# Substitutions in a nanobody directed at a YlxR family protein

The target was a YlxR family protein from Bacillota.

Target sequence: MKAKREVKRMCVGCGEMFDKRELIRVVKSPEGEVSLDLTGKKNGRGAYVCNNPECLKKARKRKSIERAFSMKIEDAVYDKMEEEITNAKG

Starting nanobody (VHH) sequence: QVQLQESGGGLVQAGGSLRLSCVASGRSVDDLRMVWFRQAPGKERKFVAAIMRRRPSYAESVKGRFTISRDNAKNTVHLQMNSLKPEDTAVYYCHSTDLDNGKAYWGKGTQVTVSS

All structures were computed rather than measured, and every effect on binding is a prediction drawn from them.

## 1. R53Y

Binder R53, in CDR2, lay against target R21 and E22. R53Y gave a better predicted binder and became the working design. The tyrosine kept those neighbors, reached target D19 and hydrogen-bonded to R21. It probably helped by replacing a positive charge beside a target arginine with a neutral ring that could both pack and bond.

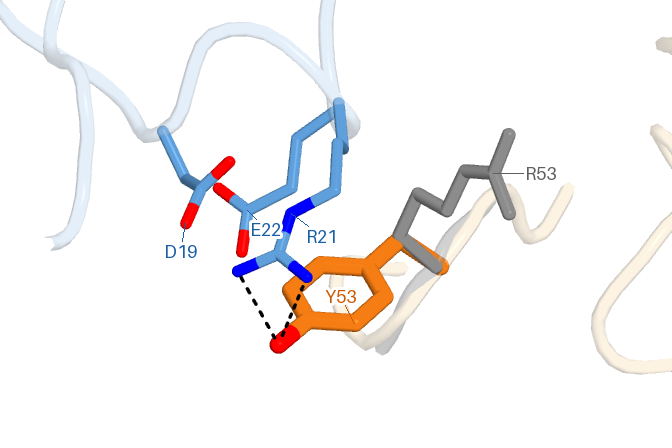
R53Y, with the old side chain in gray, the new one in orange and target D19, R21 and E22 in blue. Dashes in these pictures mark polar contacts in a single prediction; the text counts only contacts that most of the models share.

## 2. R55L

Binder R55, also in CDR2, contacted target F18, E22 and C50. R55L appeared beneficial to predicted binding and was carried forward. Leucine held the same contacts and added a backbone hydrogen bond to target N51, although binder F47 and M52 lost some packing. A compact hydrophobic side chain may have suited the nonpolar F18 and C50 better than arginine did.

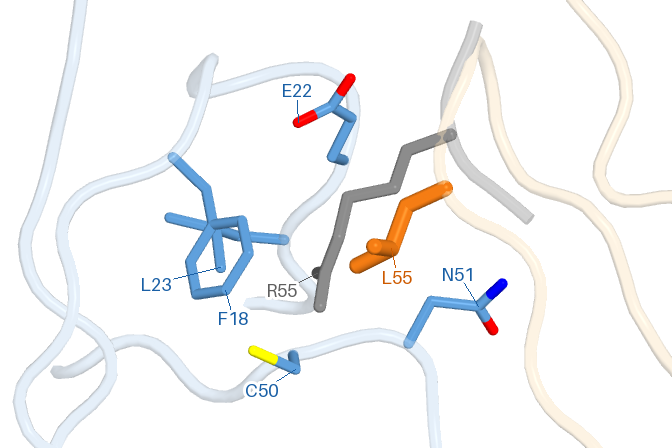
R55L beside target F18, E22, L23, C50 and N51.

## 3. L99D

In CDR3, binder L99 rested on target L38. Introducing L99D was predicted to lower binding sharply, and leucine was retained. The variant could not be placed reliably on the target, so its contacts were unknown. Burying a carboxylate against a leucine would plausibly have been costly.

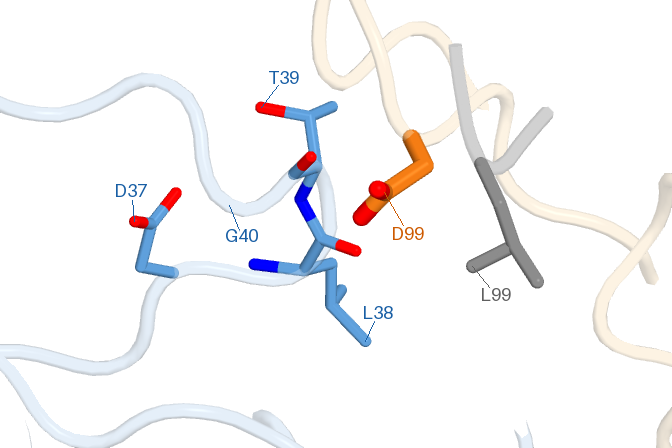
L99D laid onto the earlier design's pose, near target D37, L38, T39 and G40.

## 4. V35F+Y58N

Neither binder V35 (CDR1) nor Y58 (CDR2) had a consistent target contact. Against the working design, V35F+Y58N ranked far higher for predicted binding and replaced it. The binder shifted, with F35 packing against target N51 and T86 and the N58 backbone hydrogen-bonding to target N52. Binder R33 also gained contact with target I24, and binder F47 with target N52 and E54, while some other packing was lost. The ring may have filled space that valine could not reach, but neither substitution was tested alone.

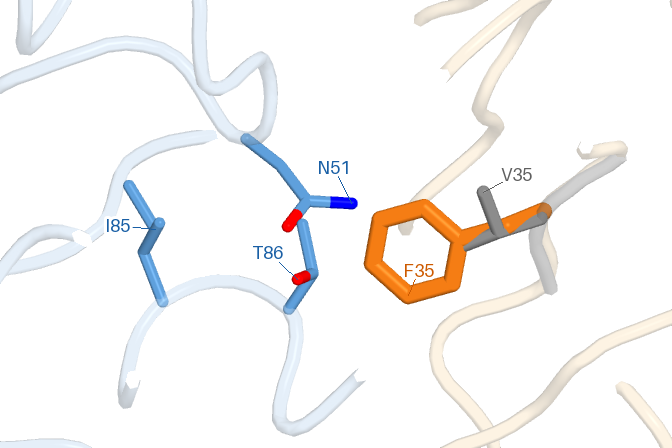
V35F near target N51, I85 and T86, with the old binder laid onto the new pose.

## 5. I51V+D100N

Binder I51 (CDR2) only grazed target N51, as binder D100 (CDR3) did target T39. I51V+D100N produced essentially no change in predicted binding and was not adopted. The new residues remained just as peripheral, which probably explained the tolerance. Elsewhere, backbone hydrogen bonds to target E22 may have offset the loss of salt bridges from binder R54 to target E6 and D19.

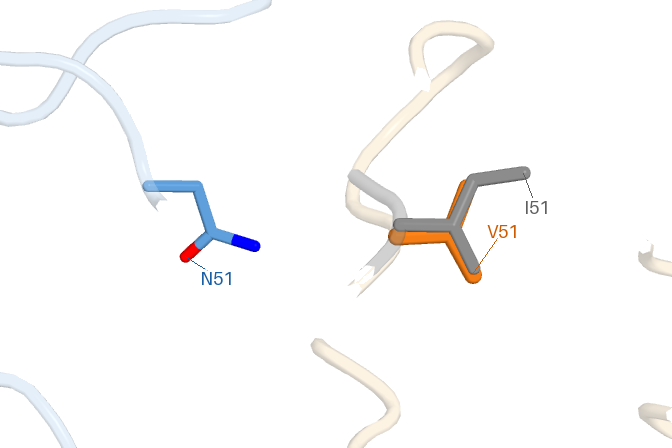
I51V beside target N51.

## 6. T97W

Binder T97, in CDR3, made marginal contact with target T86 and N87. T97W appeared strongly detrimental to modeled binding and was dropped. Tryptophan packed against target I24, L38 and N87 and hydrogen-bonded to the T86 backbone. However, binder R33 lost its bond to the target I85 backbone, and binder M52 lost contact with I24. The bulky ring seemingly gained its contacts at the expense of more valuable ones.

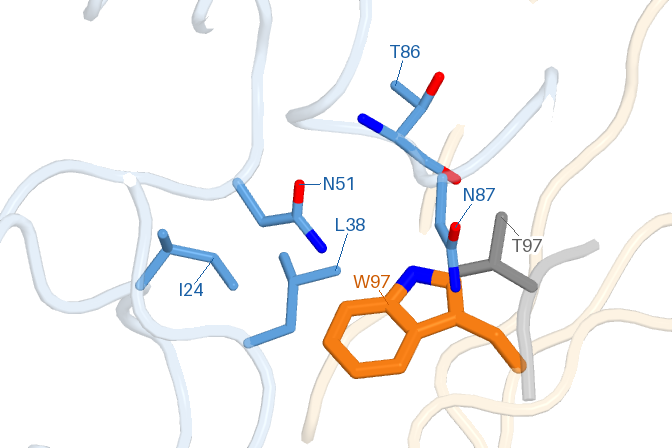
T97W among target I24, L38, N51, T86 and N87.

## 7. R33W+N58Y

Binder R33, in CDR1, lay against target I24 and hydrogen-bonded to target N51 and the I85 backbone, while binder N58 bonded through its backbone to target N52. Introducing R33W+N58Y greatly lowered predicted binding, and the working design stood. No dependable binding arrangement emerged. Removal of the arginine's hydrogen bonds was a likely cause, though it could not be separated from the return of tyrosine at position 58.

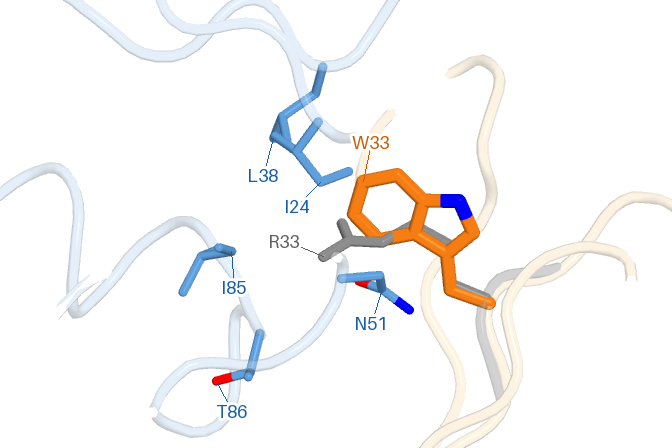
R33W laid onto the earlier design's pose, near target I24, N51 and I85.

## 8. R33L

R33L changed only the binder arginine that linked target I24, N51 and I85. Compared with the working design, this variant ranked far lower for predicted binding and was discarded. Its position on the target was uncertain. Leucine is shorter and its side chain cannot donate hydrogen bonds, so the result suggested that hydrophobic packing alone was insufficient here.

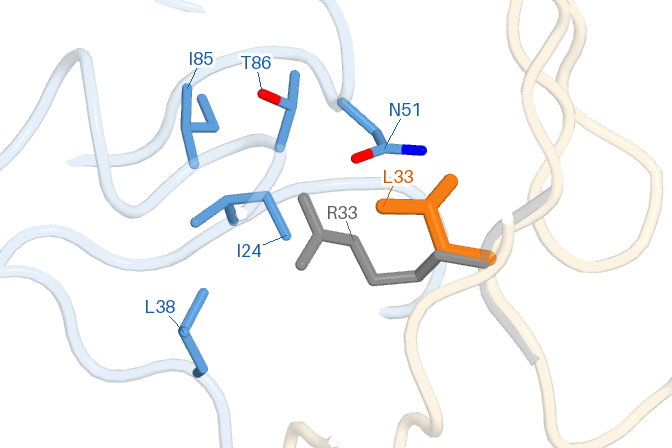
R33L superposed on the earlier design's pose, with target I24, L38, N51, I85 and T86.

## 9. A59Q

Binder A59, in CDR2, lightly touched target E54. A59Q gave a much worse predicted binder, so alanine stayed. Glutamine engaged E54 no more closely, while binder F47 lost contact with that residue and binder N58 lost its backbone bond to target N52. The longer side chain may have disturbed its neighbors, at a cost that gains by binder R33 and W106 did not recover.

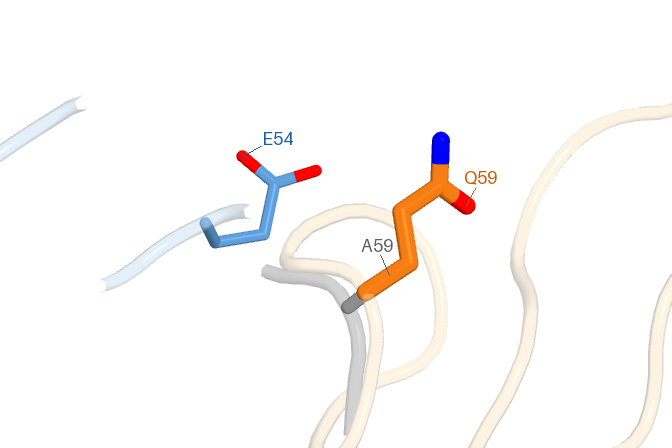
A59Q beside target E54.

## 10. H95V

Binder H95, in CDR3, hydrogen-bonded to the backbone of target T86. H95V appeared highly detrimental to predicted binding and was not kept. Valine merely brushed target A88, and the binder moved. Binder R33 left target I24, N51 and I85 for the backbones of R21 and L23. The histidine's bond, which valine cannot make, probably helped to set the orientation of the whole nanobody.

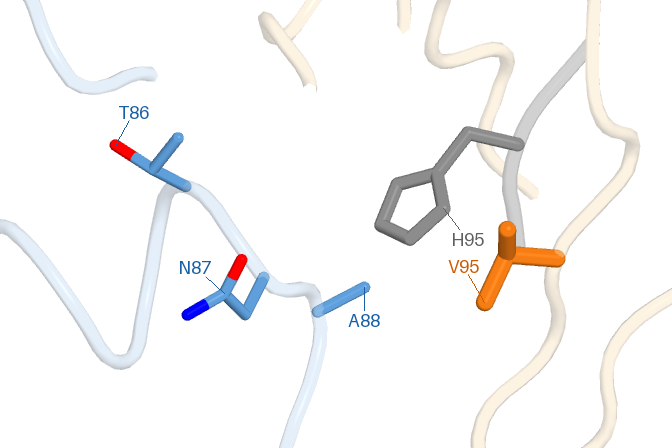
H95V near target T86, N87 and A88.

## 11. L55F

Binder L55 sat against target F18 and E22. Introducing L55F was predicted to lower binding, and leucine remained. Phenylalanine contacted target D19 and E22 but no longer F18, and binder R33, F35 and Y53 each lost some packing. Hydrophobicity alone was apparently not enough, and the ring may have fitted beside F18 less well than the smaller, branched leucine.

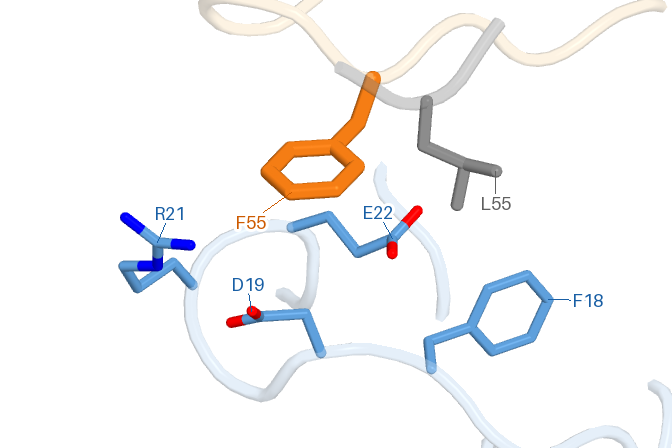
L55F with target F18, D19, R21 and E22.

## 12. R33L+N58A

R33L+N58A replaced binder R33, which engaged target I24, N51 and I85, and binder N58, whose backbone bonded to target N52. The variant ranked far below the working design for computed binding and was set aside. It yielded no trustworthy complex. R33L alone had already caused a large drop, so the effect of alanine at position 58 could not be judged.

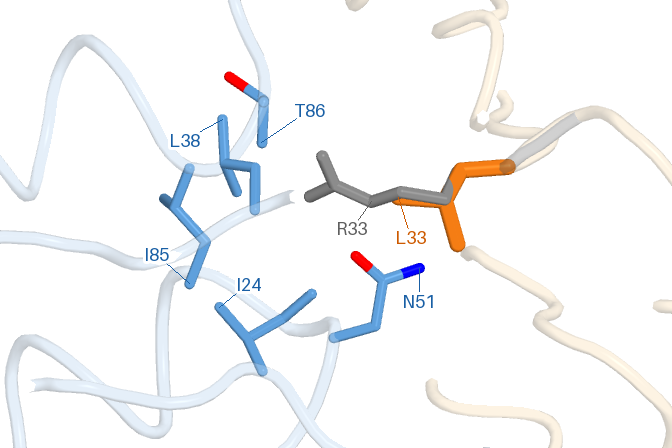
R33L from the paired variant, laid onto the earlier design's pose near target I24, N51 and I85.

## 13. M52I+L55N

In CDR2, binder M52 spanned target E22, L23, I24 and N51, and binder L55 contacted target F18 and E22. M52I+L55N made a far worse predicted binder and was rejected. Isoleucine no longer reached L23 or I24, whereas asparagine kept the leucine's partners and bonded to the E22 backbone. Backbone bonds from binder N58 and E60 to the target disappeared. Either the loss of methionine's reach or a polar group beside F18 could have been responsible.

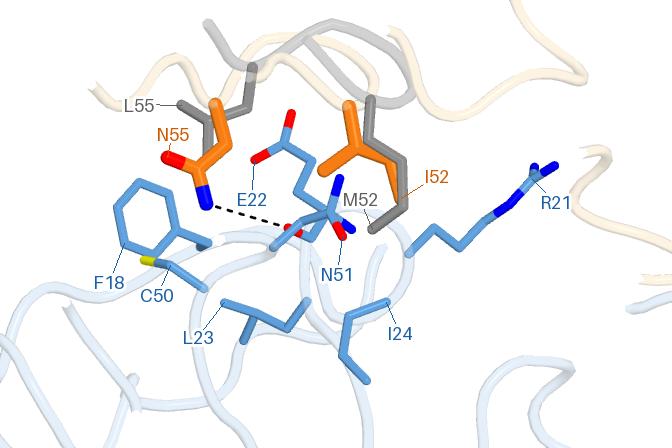
M52I+L55N with target F18, E22, L23, I24 and N51.

## 14. F35Y

Binder F35 packed against target N51 and T86. F35Y appeared severely detrimental to modeled binding, and phenylalanine was kept. Tyrosine hydrogen-bonded to N51 and still lay against it but lost T86, while binder R33 exchanged its bonds to target N51 and I85 for the L38 backbone. The added hydroxyl may have competed with the arginine for N51.

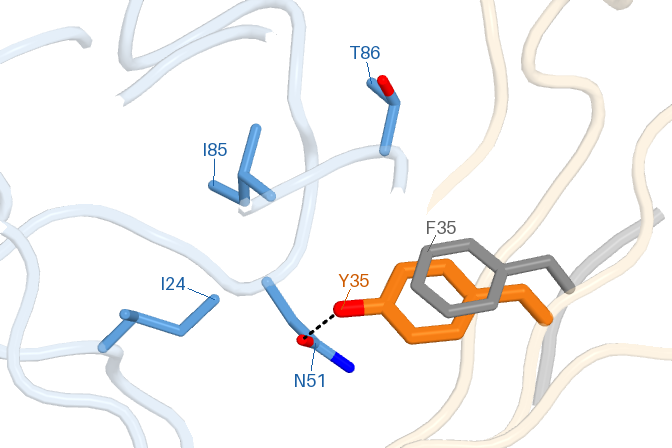
F35Y among target I24, N51, I85 and T86.

## 15. R33V

R33V put a short, branched side chain where binder R33 had reached target I24, N51 and I85. Introducing it lowered predicted binding steeply, leaving the working design unchanged. As with leucine and tryptophan at this position, no reliable placement was found. The pattern suggested a need for both the length and the hydrogen-bond donors of arginine.

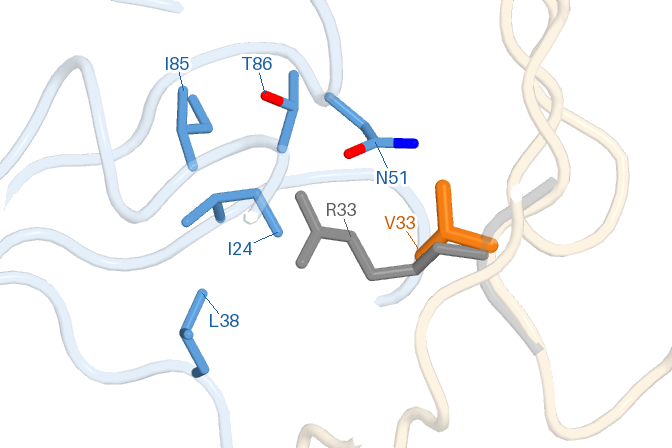
R33V laid onto the earlier design's pose, near target I24, N51 and I85.

## 16. S57W

Binder S57, in CDR2, rested against target N52. Relative to the working design, S57W ranked far lower for predicted binding and was not carried forward. Tryptophan spread over target F18, C50, N51 and N52, but binder F35 lost contact with N51 and binder R54 lost its salt bridges. Similar losses had been tolerated in variant 5, so the contacts did not readily explain the drop.

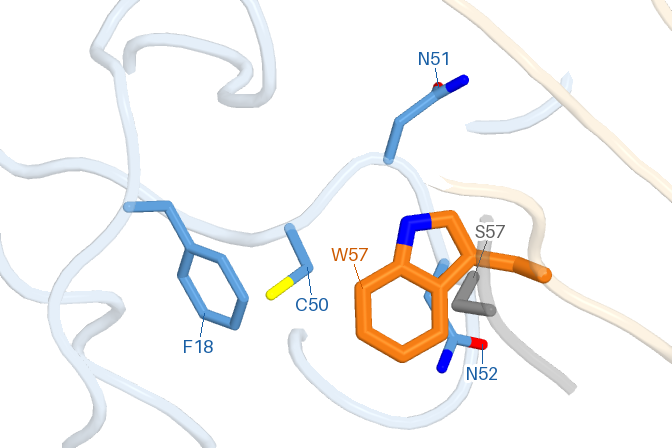
S57W with target F18, C50, N51 and N52.

## 17. F35W

F35W enlarged the binder ring that lay against target N51 and T86. The result was a much worse predicted binder, which was discarded. The nanobody shifted, tryptophan found no stable target contact, and binder R33 lost its bonds to target N51 and I85. The indole was probably too large for the space that phenylalanine had occupied.

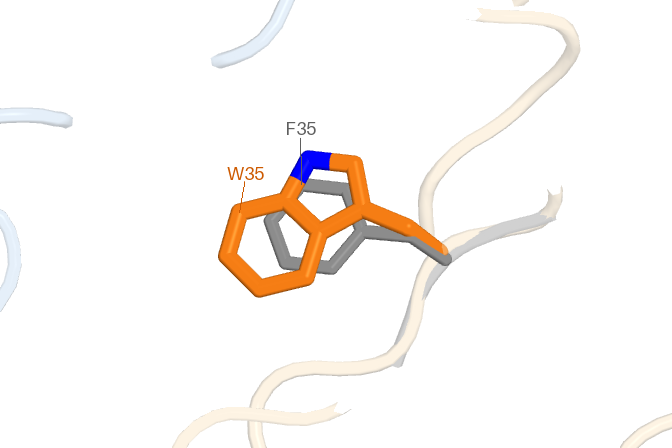
F35W, with the old binder laid onto the new pose and no target residue close enough to be drawn.

## 18. L99N

In the working design, binder L99 now only skimmed target L38 and T39. L99N appeared beneficial to predicted binding and was adopted. Asparagine packed against L38 and hydrogen-bonded to its backbone, and binder T97 gained packing and a hydrogen bond with target N87. Unlike aspartate, the amide is neutral and can donate a hydrogen bond. That may explain the contrast with L99D, although that substitution was tested before the binder shifted in variant 4.

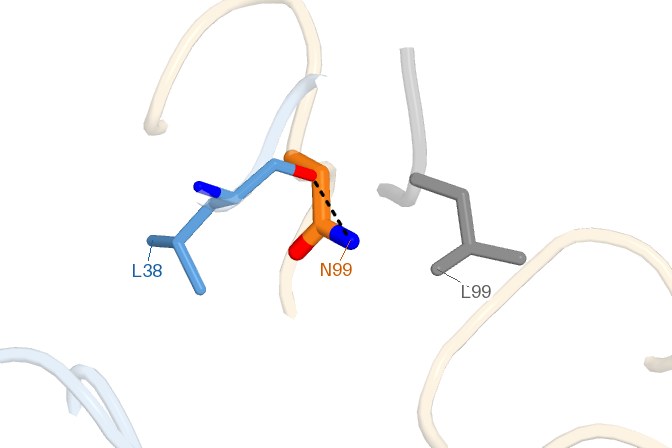
L99N beside target L38.

## Final design and target preferences

The best design carried V35F+R53Y+R55L+Y58N+L99N. It ranked far above the starting nanobody for predicted binding, and its interface was modeled with confidence.

Final sequence: QVQLQESGGGLVQAGGSLRLSCVASGRSVDDLRMFWFRQAPGKERKFVAAIMYRLPSNAESVKGRFTISRDNAKNTVHLQMNSLKPEDTAVYYCHSTDNDNGKAYWGKGTQVTVSS

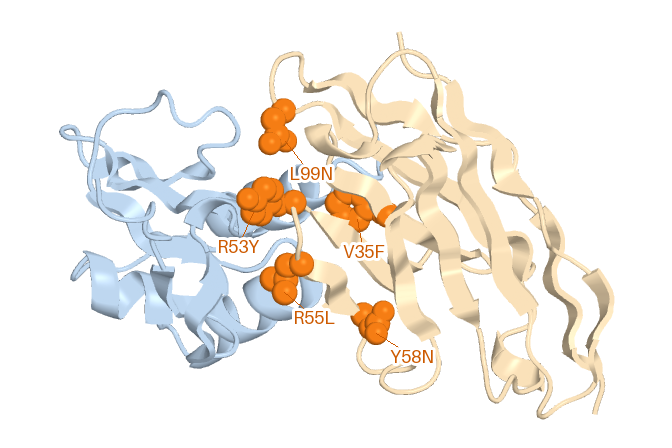
The final complex, with the target in pale blue, the binder in pale orange and the side chains that differ from the start as orange spheres.

The predictions favored a binder anchored on target N51, I85 and T86. This called for arginine at binder position 33 to bridge N51 and the I85 backbone, phenylalanine at 35 to pack beside it, and histidine at 95 to bond to the T86 backbone. Every replacement of these residues was strongly disfavored, even the addition of a hydroxyl to F35.

Along target F18 to I24, the predictions favored a neutral, hydrogen-bonding aromatic at binder position 53 and a medium-sized aliphatic residue at 55. Flexible methionine at 52 probably contributed, although it was never changed alone, and the same caveat applied to asparagine at 58. Near target L38, a neutral amide was preferred at binder position 99. Framework F37, F47 and W106 of the binder supplied further packing but were not varied.

The predictions argued against hydrophobic replacements at binder position 33, a negative charge at 99, and large side chains in place of the small S57, A59 and T97. Extra contacts did not guarantee better predicted binding, and every variant that broke the hydrogen bond from binder R33 to the target I85 backbone fared much worse.